# Substitutions in a nanobody against a Brachyspira phage capsid protein

The target is a phage capsid protein from Brachyspira, possibly a single domain of it. Its site spans strands and loops, combining hydrophobic side chains with glutamines and accessible backbone.

Target sequence: MVHGQVIKQGISIDTANPPKPYEAVYLKNVSGKAVYTSEFSGNLFIGICVEEPVIYGTEVEGVVDASVGVCYEGIVDVKVAEAVNPTDVITPTASGFKKATSQQIPCGKVLRAAKSANDLTTIILVQQIAVPA

Starting nanobody (VHH): DVQLVESGGGSVQAGGSLRLSCAASGRTLSTLNMAWFRQAPGKEREFVVAIFRRLDWTSYADSVKGRFTISVDNAKDTVYLQMNSLKPEDTAVYYCAAADFRQLSWDDSGYWGLGTQVTVSS

In silico complex, binder last:
Amino acid sequence: MVHGQVIKQGISIDTANPPKPYEAVYLKNVSGKAVYTSEFSGNLFIGICVEEPVIYGTEVEGVVDASVGVCYEGIVDVKVAEAVNPTDVITPTASGFKKATSQQIPCGKVLRAAKSANDLTTIILVQQIAVPA
Amino acid sequence: DVQLVESGGGSVQAGGSLRLSCAASGRTLSTLNMAWFRQAPGKEREFVVAIFRRLDWTSYADSVKGRFTISVDNAKDTVYLQMNSLKPEDTAVYYCAAADFRQLSWDDSGYWGLGTQVTVSS
Repeated sequence: MVHGQVIKQGISIDTANPPKPYEAVYLKNVSGKAVYTSEFSGNLFIGICVEEPVIYGTEVEGVVDASVGVCYEGIVDVKVAEAVNPTDVITPTASGFKKATSQQIPCGKVLRAAKSANDLTTIILVQQIAVPA
Repeated sequence: DVQLVESGGGSVQAGGSLRLSCAASGRTLSTLNMAWFRQAPGKEREFVVAIFRRLDWTSYADSVKGRFTISVDNAKDTVYLQMNSLKPEDTAVYYCAAADFRQLSWDDSGYWGLGTQVTVSS
């Protein structure tokens, strides 16, 4: 479920670690081209994948063109790696979305409880990319 | 391209107060998450407090809750740390840190000041 801002675009994706619905999407540089990946890369987080990517290109050296929808701001469902409660602040980690620790920067706030790893929760996501006014 | 300059450090007796300032330049505070860290000699740098403006959320380390308060003056692009009821164990160099609100860690590509010394004597 998404009530936030979504950019749906054609872009290259990492075939070993493709963007996955409800999971974090990160930016990766492959030979000067922007590539979206699910492989954790801290400060290169750009948003939440909202639908299964639709591949339309041919894979070349681990990269393929696809249509990818990414929520970068607002209300969005995410898969958690642990139990969370409303008002918890959350951040993506290498093992999935977790409550942010004191040394981590949260990307959003939890809006509903989720009881265990791999459950979905709903968050309000802080804007992850700049957009024209 | 963000510069951070801490000030307000000094020596105080236990139980006293100090107010630290961190002036930011190069970007407005509205695009930054701000934090204070501290490092005592021979110890690892430790988190003190952060303010996450876009989330309207402030996180304090347990050791300073109720004694320290972070605040922001947007007009001056300055972050403050009010430190009350100071203890000798608060003695450290205090660092201001900033990160773009989209960043997920302070260390990787954050901005850091040079620090200001706080000394609390018994």

Numbering is sequential along each chain, not an antibody scheme, and residues belong to the binder unless labelled as the target's. Initially, F52, L55 and W57 of CDR2 gather around target P106. In CDR3, F101 and R102 lie against the target's V126–Q128 stretch, L104 reaches target F45 and P92, and W106 covers target I105.

All structures and outcomes here come from computation rather than experiment. Each mutant is made from, and compared with, the best design so far, called the incumbent.

1. L55A, F101W and S105V together give a poorer predicted binder. In the incumbent, L55 rests against target P106, G108, K109 and V126, a surface alanine is probably too short to cover. The mutant cannot be placed reliably on the target, however, and any of its substitutions could be responsible.

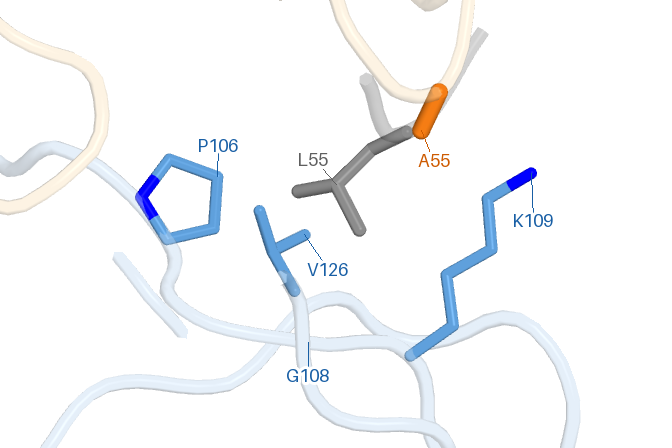
L55A is overlaid on the incumbent's pose, with the old side chain gray, the new one orange, and target P106, G108, K109 and V126 blue. Here and below, any dashes link polar atoms that lie close in one sampled model; the text counts only contacts that most of the models share.

2. With R102Q and D108S, predicted affinity is about the same, and the incumbent stays. R102 lies against target Q127 and Q128, whereas glutamine only grazes target F45 and Q128–A130. Position 108 brushes target N43 either way. The arginine's packing therefore seems dispensable.

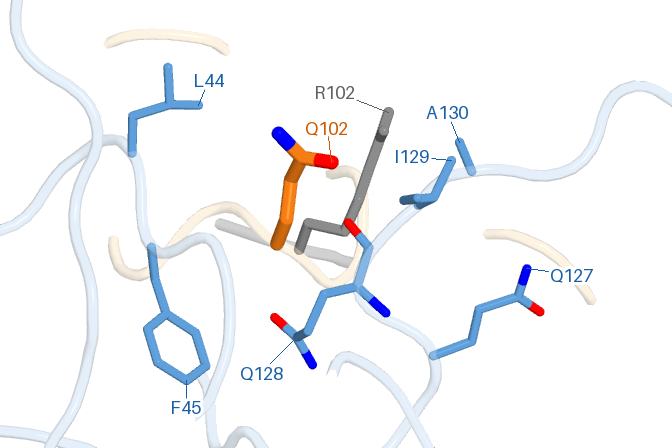
R102Q is shown with target L44, F45 and Q127–A130.

3. F101K, R102G and S105D are expected to enhance affinity, and this mutant becomes the incumbent. K101 lies along target Q127 and Q128, where R102 used to sit, while G102 makes a backbone-to-backbone hydrogen bond with target F45. Glycine, lacking a side chain, may let the loop approach that strand. D105 only skims target I105, and the hydrogen bonds from positions 104, 105 and 109 to target N43 disappear, so a design can improve while giving up polar contacts.

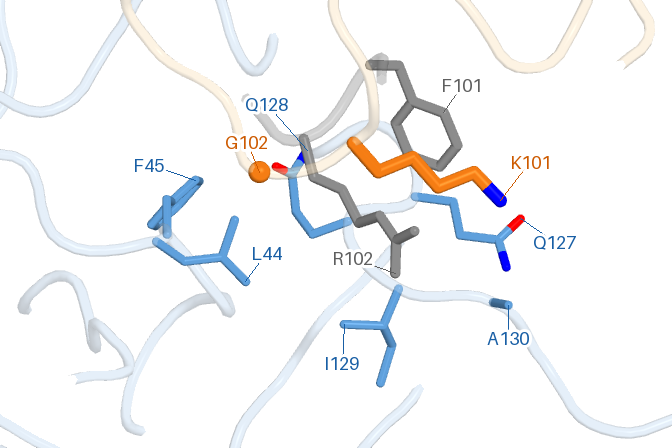
F101K and R102G appear near target F45 and Q127–A130, with the old binder overlaid on the new pose.

4. R53W with L104V is predicted to bind worse. Neither residue at 53 holds a steady contact with the target. Valine keeps leucine's contacts with target F40 and F45 but falls short of target P92, and W106 loses a hydrogen bond to the backbone of target Q103. These losses may outweigh the contact L55 gains with target K109.

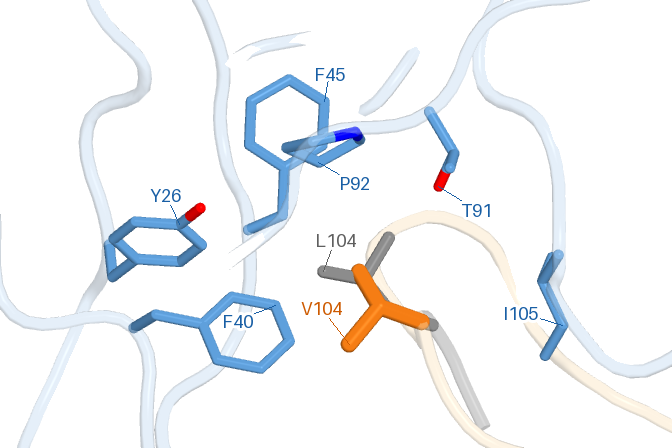
L104V is shown among target F40, F45, P92 and I105.

5. With L32Y and R53W, the modelled interaction gets weaker. Neither position engages the target consistently, before or after, and L55 again gains contact with target K109, so the contacts do not explain the result. R53W is shared with the previous mutant, which makes it suspect without isolating it.

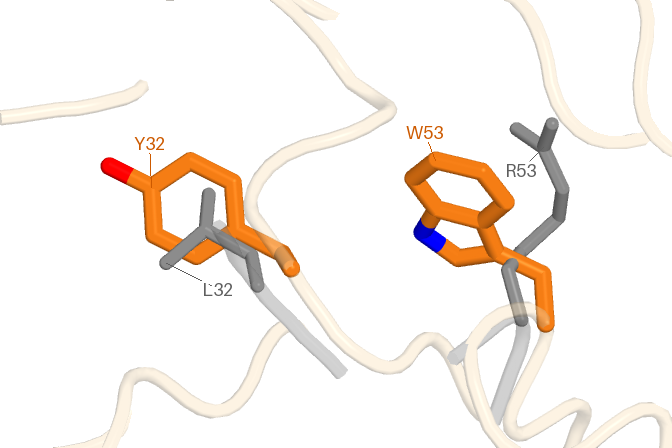
L32Y and R53W are shown, with no target residue near enough to draw.

6. F52S, L55F and L104I make predicted affinity far lower, leaving no dependable binding geometry. Serine removes the ring that lay against target I105 and P106. Phenylalanine may crowd the space L55 fills, and isoleucine branches earlier than the leucine that met target F40, F45 and P92. Their effects cannot be separated.

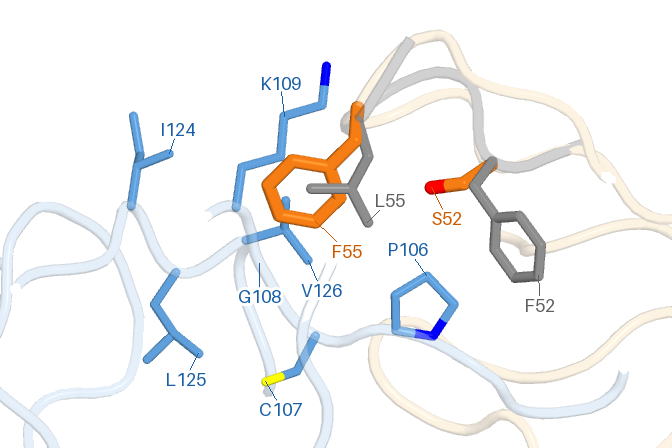
L55F and F52S are overlaid on the incumbent's pose beside target P106–K109 and V126.

7. W57Q and D107Y leave the modelled interaction essentially unchanged, and neither is kept. Tryptophan touches target V89 and P106, while glutamine retains only the former. Position 107 has no persistent contact in either design. A large ring at 57 appears not to be essential.

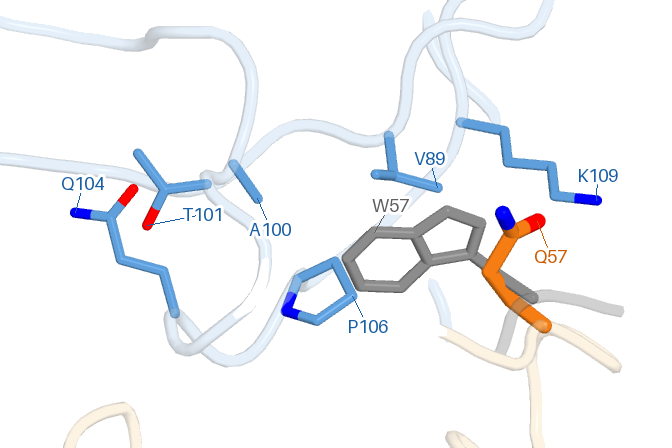
W57Q is shown with target V89, Q104, P106 and K109.

8. N33P and Q103V yield a better predicted binder, and both are carried forward. Proline settles against target I105, which asparagine only grazed, while F52 shifts from target I105 to target V126. Position 103 stays in light contact with target L44 and I105. More hydrophobic surroundings for that isoleucine, or stiffer loops, could explain the gain.

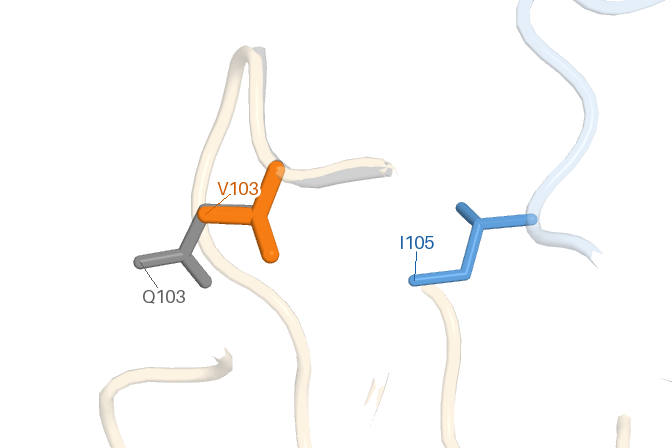
The binder's Q103V is shown beside target I105.

9. G102I, V103L and L104V are expected to reduce affinity sharply. The mutant has no trustworthy placement, so only the old contacts offer clues. A branched side chain at 102 may obstruct the backbone hydrogen bond with target F45, and valine at 104 has already failed to reach target P92 in mutant 4.

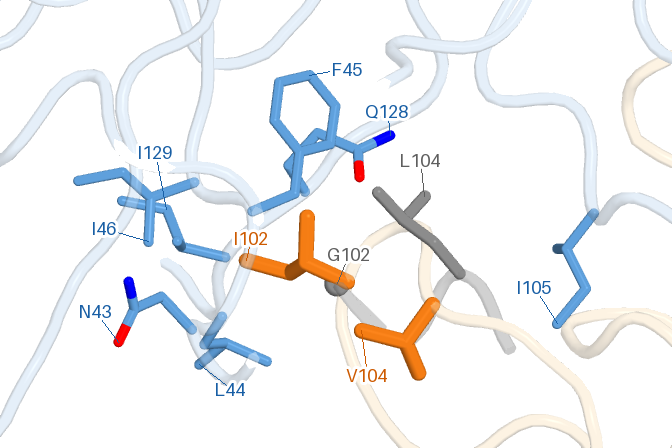
L104V and G102I are overlaid on the incumbent's pose near target L44, F45, I105 and Q128.

10. With F52Y and K101E, predicted affinity is higher, making this the new incumbent. Y52 lies against target I105 and P106, whereas phenylalanine met target V126. E101 keeps lysine's contact with target Q128, adds target I129 and hydrogen-bonds to the backbone of target A130, plausibly because a carboxylate can accept a bond from a backbone amide. Elsewhere, R54 gains a hydrogen bond to the backbone of target Q127, and L104 pairs backbones with target I105. D105 now bonds to target Q103, although F47 and W106 each lose an interaction with that residue. The credit belongs to the two substitutions jointly.

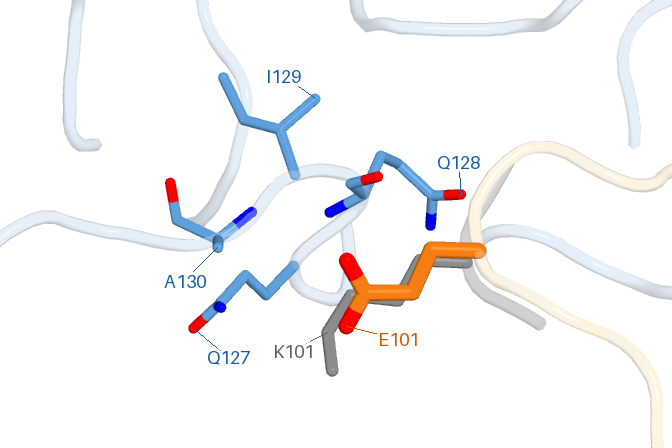
K101E is shown along target Q127, Q128, I129 and A130.

11. G102F plus L104F gives a much poorer predicted binder, whose position on the target is uncertain. In the incumbent, G102 and L104 make backbone hydrogen bonds with target F45 and I105, respectively. So close an approach probably leaves little room for aromatic rings.

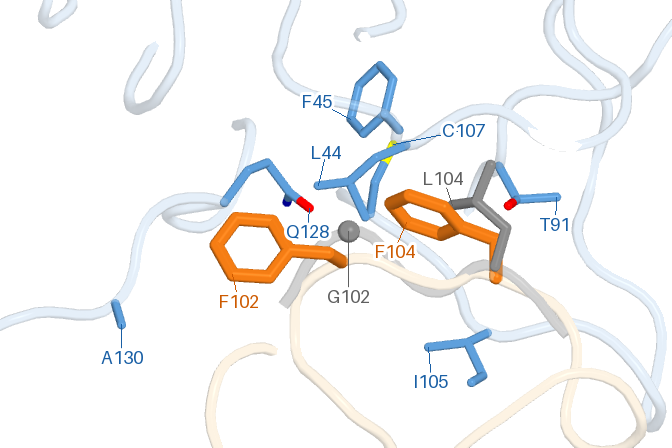
L104F and G102F are shown with target L44, F45, I105 and Q128.

12. Y52F, L55Y and D105E make the modelled interaction far weaker. Y55 keeps only target V126, losing leucine's packing with target P106, G108 and K109 and its backbone hydrogen bond to that lysine. F52 merely brushes target P106, and E105 lacks aspartate's hydrogen bond to target Q103. Bonds from R54 to target Q127 and from D107 to target Q103 also vanish. Earlier incumbents carried F52, so the size of the drop suggests a contribution from the other substitutions.

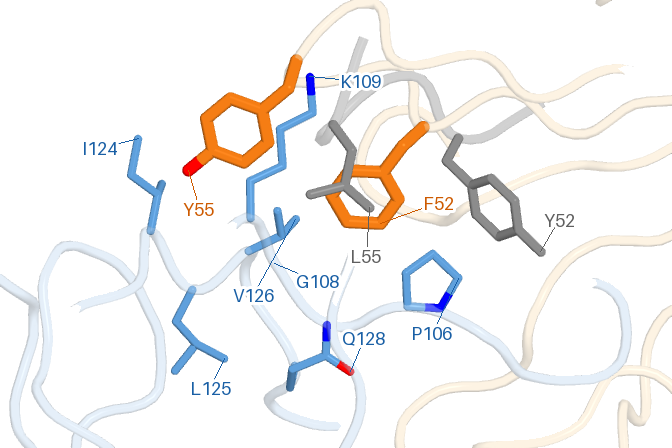
L55Y and Y52F are shown beside target P106, G108, K109 and V126.

13. The mutant carrying R54F, L55Y and L104I is predicted to bind much worse, and its placement is unreliable. Phenylalanine has no side-chain donor to replace arginine's hydrogen bond to the backbone of target Q127. Reshaping both leucines may also disturb packing around target P106 and F45.

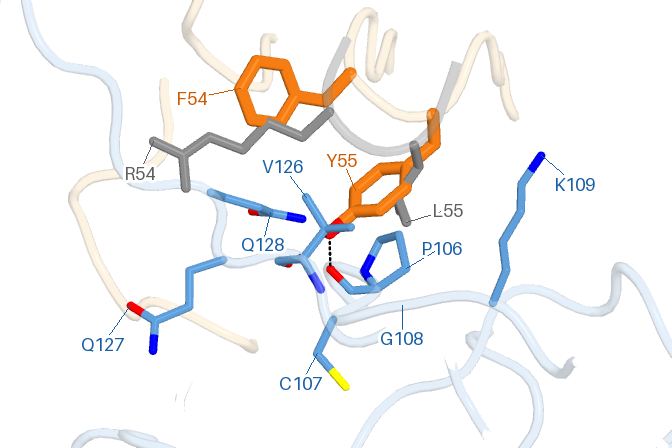
L55Y and R54F are shown with target P106–K109 and V126–Q128.

14. After L104Y and W106N, predicted affinity is much lower, and no clear binding arrangement emerges. Tyrosine brings bulk and a hydroxyl where leucine met target F45 and P92. Asparagine is probably too small and polar to replace tryptophan's broad face against target Q103 and I105.

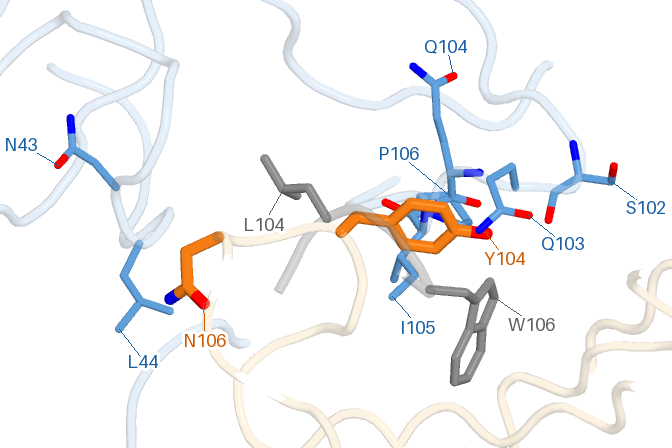
L104Y and W106N are overlaid on the incumbent's pose near target L44 and S102–P106.

15. L55W, E101S and D105I are expected to reduce affinity greatly. With no reliable model of this complex, the reasons are tentative. Tryptophan may overfill leucine's place beside target G108, serine may not reach target A130, and isoleucine's side chain cannot hydrogen-bond to target Q103.

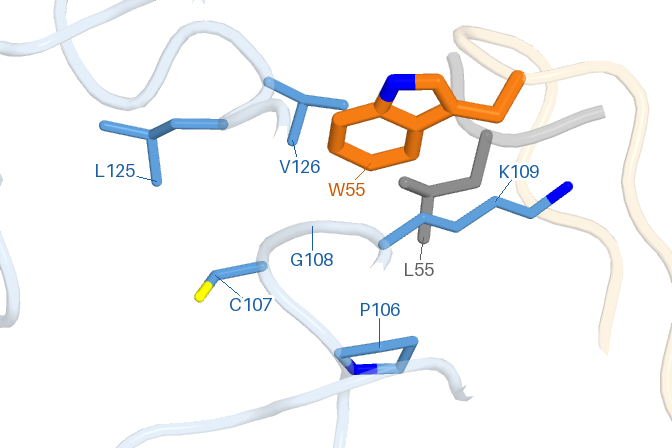
L55W is overlaid on the incumbent's pose among target P106–K109, L125 and V126.

The best design is mutant 10, which carries N33P, F52Y, F101E, R102G, Q103V and S105D relative to the start. It is predicted to bind far better than the starting nanobody, with moderate confidence in the modelled interface.

Final sequence: DVQLVESGGGSVQAGGSLRLSCAASGRTLSTLPMAWFRQAPGKEREFVVAIYRRLDWTSYADSVKGRFTISVDNAKDTVYLQMNSLKPEDTAVYYCAAADEGVLDWDDSGYWGLGTQVTVSS

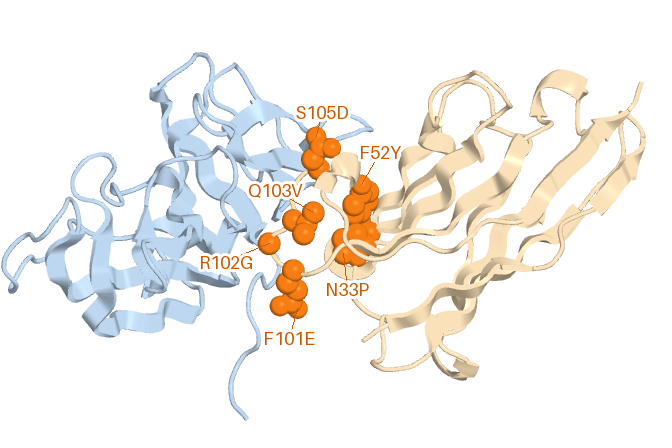
The final complex shows the target in pale blue and the binder in pale orange, with side chains that differ from the start as orange spheres.

Against this target, the predictions favor closely fitted hydrophobic packing supported by backbone hydrogen bonds. They prefer leucine at 55, against target P106, G108, K109 and V126, and at 104, against target F45 and P92. Around target I105, they favor the rings of Y52 and W106 alongside compact, nonpolar P33 and V103. The preferred polar contacts join G102 to the backbone of target F45, R54 and E101 to the backbone of target Q127 and A130, and D105 and D107 to target Q103. Position 57 seems more tolerant, and hydrogen bonds to target N43 appear expendable.

The predictions disfavor bulk in place of G102 and every replacement tried for L55 or L104, whether smaller, differently branched or aromatic. Because every mutant combines substitutions, these preferences at single positions remain inferences.